The target is a STAS domain-containing protein from Myxococcota.

Target sequence: MAVQARNAFSIEVGTHDGEDVVTIAGVIDENADLSPLATLGERPVRVHLRGVRRINSYGVRTWIDAIRQIPAGTPVRLVHCPPPVVDQCNMVAGFAGHGVLESFYAPMTCTECDEQLDQLFETEACRANGGRLPATPCPRCGRNMEVDDLEEQYLLFVREGS

Starting minibinder: DITREIKKLAKRVELRKKQLLAMIEDGDPSFSKDSEEGRHIYKLLKTNRAAVEARLKAGVSPEDEALLKELLAELNDAIRKAEALS

The predicted pose of the binder on its target:
């Protein structure tokens, strides 16, 4: 009897409000079939990535091959990108193809009370804030939270490879 | 808090070492030194080294200094290995 794993790969495609909406979750590796992404191009594409747990080197190659098949004139937005995806955007040029990383999660910690949460940020809000994360009040004590990472390095994609 | 900053730096050093080892062990062309990904890892290793050096220059506690010198040694080793991948 096969055991169902939290890391099981899934990809779903739908059309909502004139966009193709792709939802990907689990582990992107040699067993992940990304062909549903590769065939898109008729409409703008929004790719929801919150559920992605890991991407290995095989998965990166397969992802890049798939995303690059989307025509250059088709808008592509990556949304709700978790840390594994953010790290790939920082490490691999062209990870988003011709598209953009529009929104992402960052792990936040309050230095006063040690409260922790994953905060969603919009990339353009960071750009409007001098390339830094906007202030994030701690829900427990109201003090500003810090990213649990080196902020400058986590946000390299915001500065476009600086 | 300086100690918290040093822990974040150590986390990044470990990530970059893991990425470099993956380039070496996988033999995957997308992670070779001659690839865009390899050049990027090399740049990030040097950025982390500069951050460690800056923190040491600014002055820290003896315990933090020992930890930063250990990280610097690890970074120098990783950079040497990355340079050998030509």
């Amino acid at each position: 009897m096969a055991v169902q794993a939290r890391n099981a790969f899934s990809i779903e495609v739908g059309t909502h409000d004139g966009e193709d909406v792709v939802t990907i979750a689990g582990v992107i590796d040699e067993n992940a079939d990304l062909s549903p992404l590769a065939t898109l191009g008729e409409r703008p594409v929004r790719v929801h990535l919150r559920g992605v747990r890991r991407i290995n080197s095989y998965g990166v190659r397969t992802w890049i091959d798939a995303i690059r098949q989307i025509p250059a004139g088709t808008p592509v937005r990556l949304v709700h990108c978790p840390p594994p995806v953010v790290d790939q955007c920082n490490m691999v040029a062209g990870f988003a193809g011709h598209g953009v990383l529009e929104s992402f999660y960052a792990p936040m910690t309050c230095t006063e009370c040690d409260e922790q949460l994953d905060q969603l940020f919009e990339t353009e809000a960071c750009r409007a804030n001098g390339g830094r994360l906007p202030a994030t009040p701690c829900p427990r004590c109201g003090r500003n939270m810090e990213v649990d990472d080196l902020e400058e390095q986590y946000l390299l994609f915001v500065r476009e490879g600086s | 808090d300086i100690t918290r900053e040093i822990k974040k730096l150590a986390k990044r050093v470990e990530l970059r070492k893991k990425q470099l080892l993956a380039m070496i062990e996988d033999g995957d062309p997308s992670f070779s030194k001659d690839s865009e990904e390899g050049r990027h890892i090399y740049k990030l290793l040097k950025t982390n080294r500069a951050a460690v050096e800056a923190r040491l220059k600014a002055g820290v506690s003896p315990e933090d200094e020992a930890l930063l010198k250990e990280l610097l040694a690890e970074l120098n080793d990783a950079i040497r290995k990355a340079e050998a991948l030509s």

Every structure here is computed, and every statement about binding is inferred from those models rather than measured.

## Trial 1: Four scattered positions

What do Arg4→Lys, Leu9→Lys, Pro29→Ala and Leu44→Tyr do to the binder? Arg4, Leu9 and Leu44 rest against the target's Thr111, Leu150 and Leu156 respectively, while Pro29 sits in a loop with no lasting contact.

Predicted binding is weaker than for the starting design, which remains the parent. The variant cannot be placed reliably, so the cause is unclear.

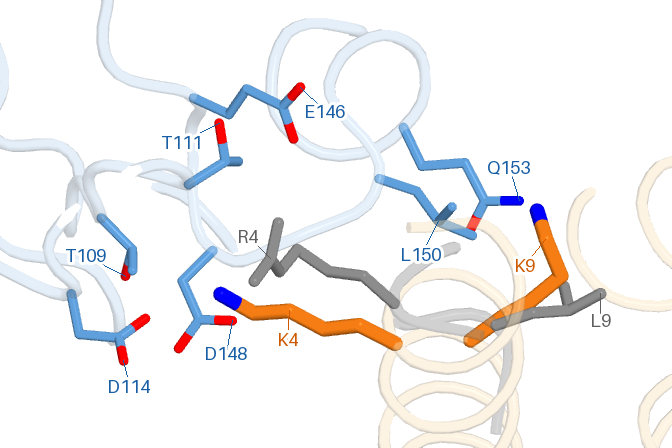
Arg4→Lys and Leu9→Lys overlaid on the parent's pose near Thr111 and Leu150, with old side chains gray, new ones orange and target residues blue. In every panel, a dashed line is a polar contact in that particular model; the text goes by what most predictions agree on, which may be fewer bonds.

## Trial 2: Arginine at 11

Can Lys11→Arg stand in for a first-helix lysine that hydrogen-bonds to the backbone of the target's Asp148?

The mutation is expected to reduce affinity and is dropped. The charge is unchanged, but the pose becomes too uncertain for contacts to explain the result.

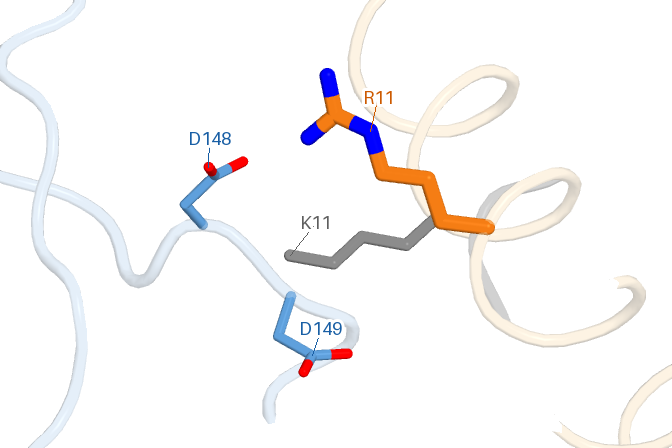
Lys11→Arg overlaid on the parent's pose beside Asp148 and Asp149.

## Trial 3: Tyrosine at 16

The binder's Arg16 only grazes the target's Gln153. What happens with Arg16→Tyr?

It scores far above the parent and takes its place. Tyr16 lies against the target's Met91 and hydrogen-bonds to Gln153, probably because a ring tipped with a hydroxyl suits both a greasy neighbor and a polar one. The binder's Leu15 also gains contact with Met91.

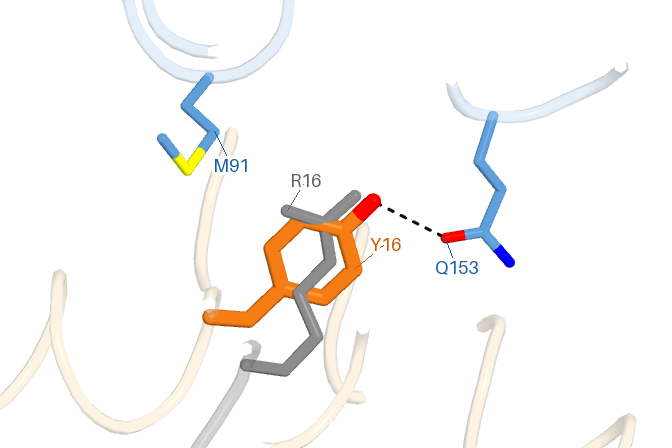
Arg16→Tyr with the target's Met91 and Gln153.

## Trial 4: Threonine at 8

How does Lys8→Thr fare? This binder lysine forms a salt bridge with the target's Glu146, hydrogen-bonds to the Val147 backbone and runs along Asp148, Asp149 and Leu150.

Predicted binding is much weaker, so the parent stays. Thr8 reaches only Asp149 and Leu150. This acidic loop appears to favor a long side chain with a positive tip.

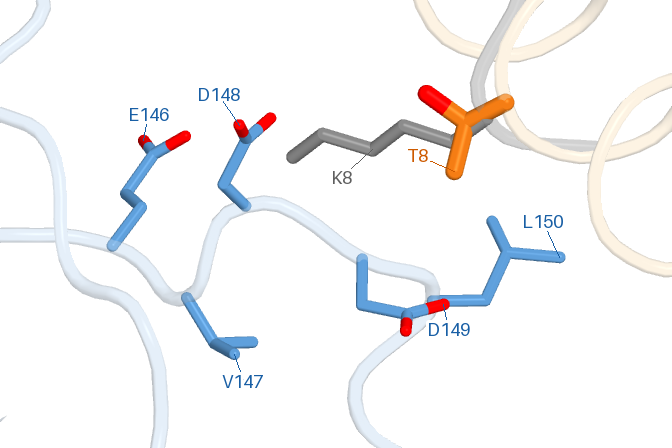
Lys8→Thr beside the target loop from Glu146 to Leu150.

## Trial 5: Around the first helix's middle

What comes of Glu5→Val, Leu15→Trp, Gln19→Lys and Lys43→His? The binder's Leu15 and Gln19 both touch the target's Met91, with Leu15 also meeting Asp87 and Gln19 hydrogen-bonding to Gln88. Glu5 and Lys43 barely reach the target.

The set comes out behind in the prediction and is discarded. Trp15 adds a hydrogen bond to Asp87, but Lys19 loses both the Gln88 bond and the Met91 contact. That loss may outweigh the gain, though neither mutation is tested alone.

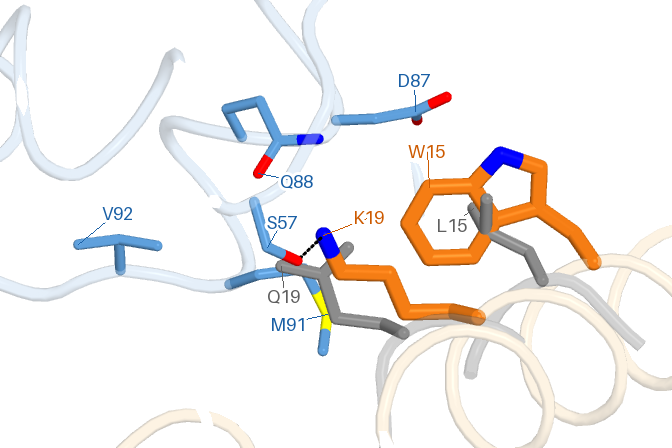
Leu15→Trp and Gln19→Lys near the target's Asp87, Gln88 and Met91.

## Trial 6: Rings at 19 and 55

What about Gln19→Phe with Arg55→Tyr? The binder's Gln19 still meets the target's Gln88 and Met91, while Arg55, in the second helix, has no regular partner.

The pair is expected to enhance affinity and becomes the parent. Phe19 gives up the hydrogen bond but lies against both Gln88 and Met91, and Tyr55 stays clear of the target. More nonpolar cover for Met91 is a plausible reason, although the two mutations are not separated.

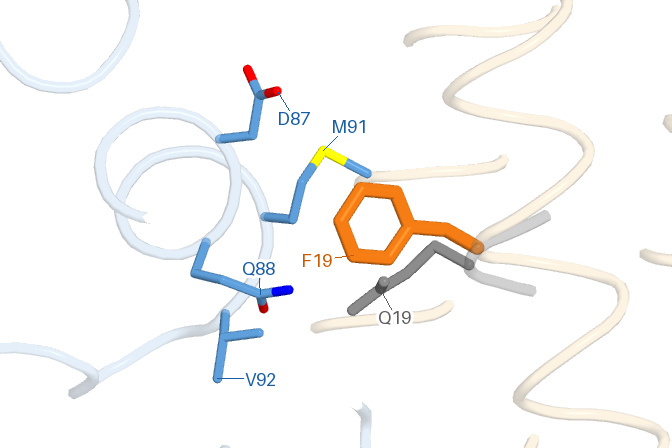
Gln19→Phe among the target's Asp87, Gln88, Met91 and Val92.

## Trial 7: Lysine at 12

The binder's Arg12 forms salt bridges with the target's Asp87 and Asp149 and touches Leu150 and Gln153. Does Arg12→Lys matter?

Predicted binding is about the same, and the parent is kept. Lys12 preserves both bridges, suggesting that either positive group can serve between these aspartates.

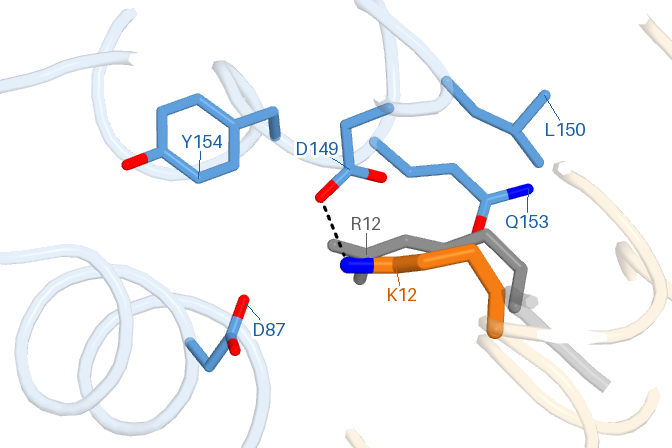
Arg12→Lys with the target's Asp87, Asp149 and Leu150.

## Trial 8: Along the first helix

How do Glu5→Asn, Lys11→Gln, Tyr16→Lys and Asp26→Asn play out? The binder's Glu5 sits near the target's like-charged Glu146, Lys11 holds Asp148 and Asp149, Tyr16 meets Met91 and Gln153, and Asp26 hydrogen-bonds to Ser57.

The variant scores far below the parent and is set aside. Asn5 touches Leu150 and Asn26 retains the Ser57 bond, but Gln11 lets go of the acidic loop. Lys16 bonds to Gln153 without covering Met91. Those losses at 11 and 16 are the likeliest causes.

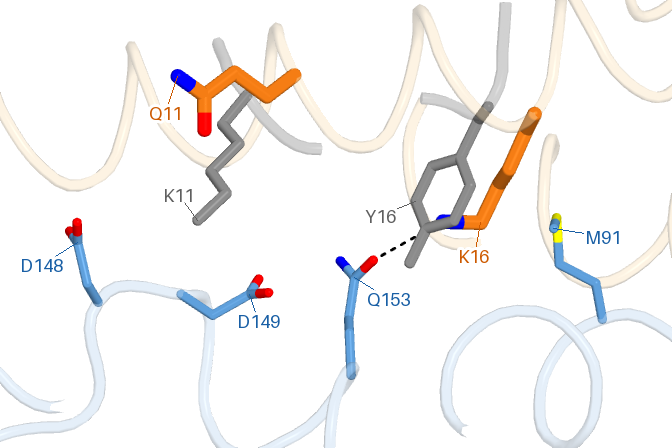
Tyr16→Lys and Lys11→Gln near the target's Met91, Asp148, Asp149 and Gln153.

## Trial 9: Rings on the second helix

The binder's Ile41 touches the target's Met91, and Asn48 hydrogen-bonds to Gln153. What follows from Ile41→Tyr and Asn48→Phe?

Together they are expected to hurt considerably, and neither is kept. Tyr41 hardly meets Met91, and Phe48 leans on Gln153 with no hydrogen bond. The binder's Lys11 also loses the acidic loop, so the added bulk may shift how the helices sit.

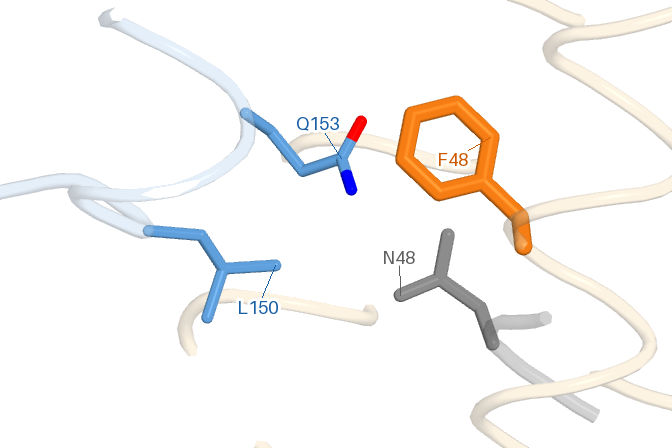
Asn48→Phe beside the target's Leu150 and Gln153.

## Trial 10: The start of each helix

What is the effect of Arg4→Tyr, Leu9→Met, Glu36→Val and Glu37→Lys? The binder's Arg4 meets the target's Thr111 and pairs with Glu146, Leu9 touches Leu150, Glu36 touches Ala93, and Glu37 skims Met91 through Ala93.

Predicted binding is far weaker, and the parent stands. No dependable pose emerges, so the loss cannot be traced to particular contacts.

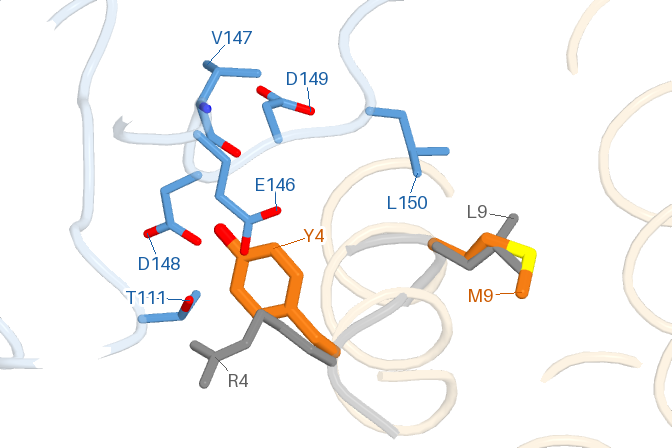
Arg4→Tyr and Leu9→Met overlaid on the parent's pose near Thr111, Glu146 and Leu150.

## Trial 11: Aspartate at 36

Does Glu36→Asp, which shortens a binder side chain resting on the target's Ala93, make a difference?

It scores about level with the parent and is not adopted. Asp36 no longer holds on to Ala93, so that contact seems to contribute little.

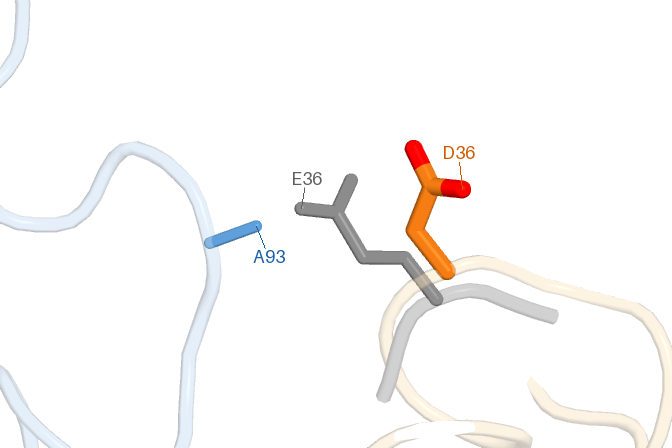
Glu36→Asp near the target's Ala93.

## Trial 12: Positions 8 and 40

How does the binder respond to Lys8→Asn and His40→Ser? Lys8 spans the target's acidic loop, while His40 hydrogen-bonds to the Asn90 backbone and touches Met91.

The pair is expected to reduce affinity and is left behind. Asn8 and Ser40 find backbone hydrogen bonds, to Asp149 and Met91 respectively, but Asn8 misses Glu146 through Asp148. That echoes the threonine result, though Ser40 may contribute too.

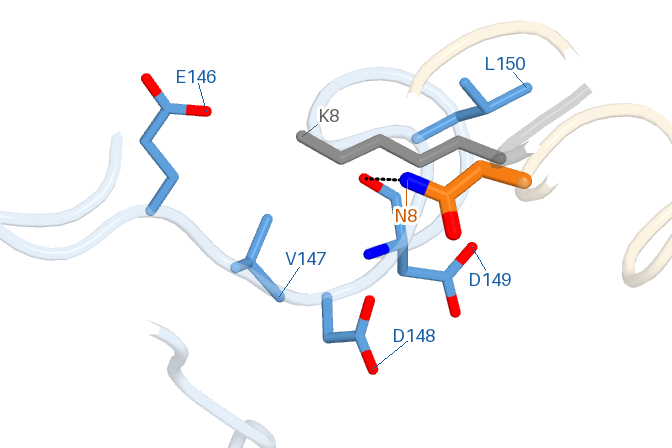
Lys8→Asn beside the target loop from Glu146 to Leu150.

## Trial 13: Toward the first helix's end

What do Lys7→Arg, Lys18→Glu, Met23→Gln and Asp26→Arg bring? Of these binder residues, only Asp26 has a steady partner, hydrogen-bonding to the target's Ser57.

The variant comes out ahead in the prediction and is the new parent. Arg26 lies across Ser57 and Tyr58, while the other three stay off the target. Its long side chain may add useful contact, but it also puts positive charge near the target's Arg61, so the contacts only partly explain the gain.

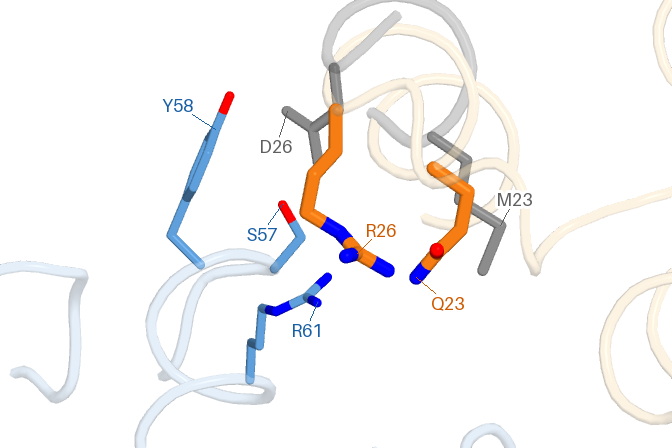
Asp26→Arg and Met23→Gln near the target's Ser57, Tyr58 and Arg61.

## Trial 14: Nonpolar residues at 8 and 26

The binder's Lys8 grips the acidic loop, and Arg26 covers the target's Ser57 and Tyr58. Where do Lys8→Val and Arg26→Leu lead?

Predicted binding is weaker, so both are dropped. Leu26 keeps those contacts without the charge conflict, while Val8, like threonine, reaches only Asp149 and Leu150. Position 8 is the more likely culprit.

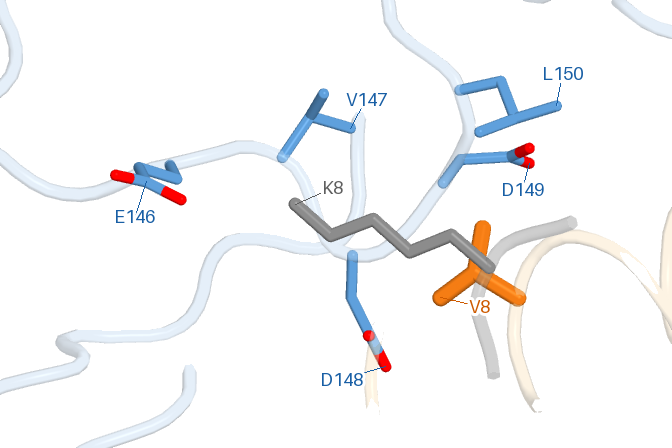
Lys8→Val beside the target loop from Glu146 to Leu150.

## Trial 15: Positions 12 and 70

What happens when Arg12→Lys is paired with Glu70→Arg? The binder's Arg12 bridges the target's Asp87 and Asp149, and Glu70, on the third helix, makes no stable contact.

Expected affinity is essentially unchanged, as is the parent. Lys12 again keeps both bridges, and Arg70 finds no partner.

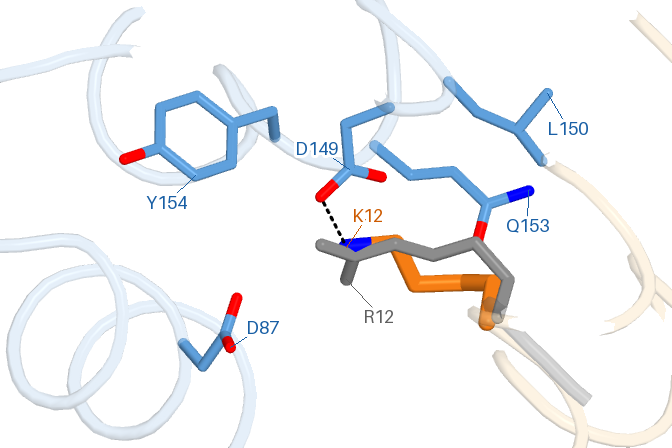
Arg12→Lys among the target's Asp87, Asp149, Leu150 and Gln153.

## Trial 16: Positions 28 and 48

The binder's loop residue Asp28 pairs with the target's Arg61, and Asn48 hydrogen-bonds to Gln153. How do Asp28→Glu and Asn48→Ser compare?

They roughly tie with the parent in the prediction and are not carried forward. Both interactions survive, presumably because the chemistry is conserved. Elsewhere, the binder's Glu37 gains salt bridges while Lys8 loses its bridge to Glu146, changes that may offset each other.

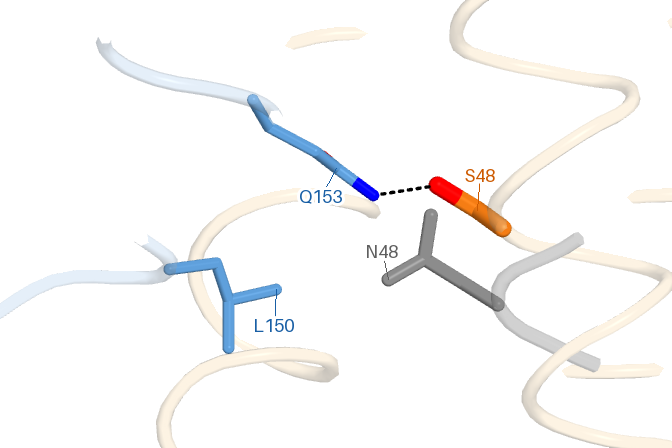
Asn48→Ser beside the target's Leu150 and Gln153.

## Trial 17: Across both contact helices

What results from Lys11→Leu, Glu37→Asp, Leu44→Ile and Asn48→Leu? In the binder, Lys11 holds the target's Asp148 and Asp149, Glu37 meets Val92 and the Ala93 backbone, Leu44 touches Leu156, and Asn48 bonds to Gln153.

The set scores far below the parent and is discarded. Asp37 keeps its contacts, but Leu11 disengages, and Ile44 and Leu48 only brush the target. Leucine cannot replace the polar bonds at 11 or 48, which probably accounts for part of the drop.

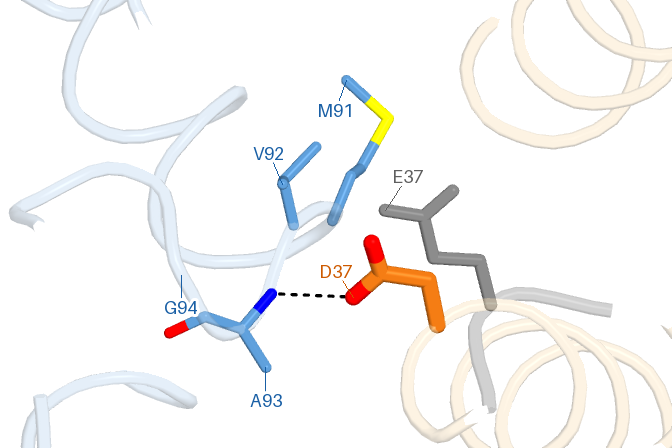
Glu37→Asp near the target's Met91, Val92 and Ala93.

## What the target wants

The best design comes from trial 13 and scores far above the start, with a confidently modelled interface. It carries Lys7→Arg, Arg16→Tyr, Lys18→Glu, Gln19→Phe, Met23→Gln, Asp26→Arg and Arg55→Tyr.

Final sequence: DITREIRKLAKRVELYKEFLLAQIERGDPSFSKDSEEGRHIYKLLKTNRAAVEAYLKAGVSPEDEALLKELLAELNDAIRKAEALS

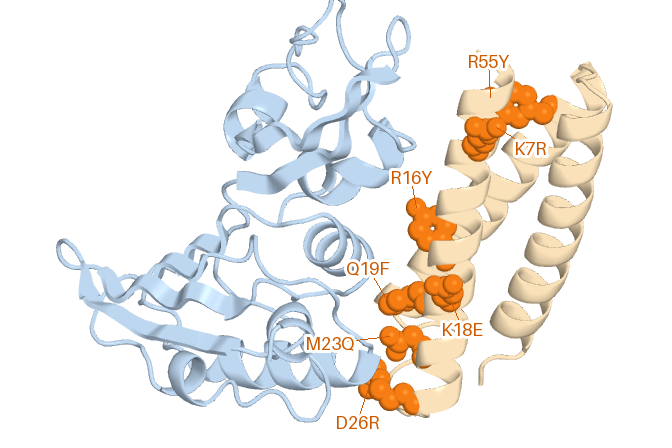
The final complex, with the target pale blue, the binder pale orange and side chains that differ from the start as orange spheres.

The predictions favor long, positive binder side chains facing the target's Asp87 and its acidic loop from Glu146 to Asp149: lysine at 8 and 11, and arginine or lysine at 12. Around the target's Met91 they favor nonpolar cover from Leu15, Tyr16 and Phe19. Tyr16, which also bonds to Gln153, is the clearest single gain.

With less direct evidence, they favor a small hydrogen-bonding residue at binder position 48, an acid at 28 opposite the target's Arg61, and a longer side chain at 26 over Ser57 and Tyr58. The binder's Leu9 and Leu44 supply nonpolar contact with Leu150 and Leu156.

The changes to avoid, by these predictions, are short, uncharged residues at binder position 8 and replacements for Lys11, even arginine. Large nonpolar residues at 48 also look risky, though they appear only alongside other mutations.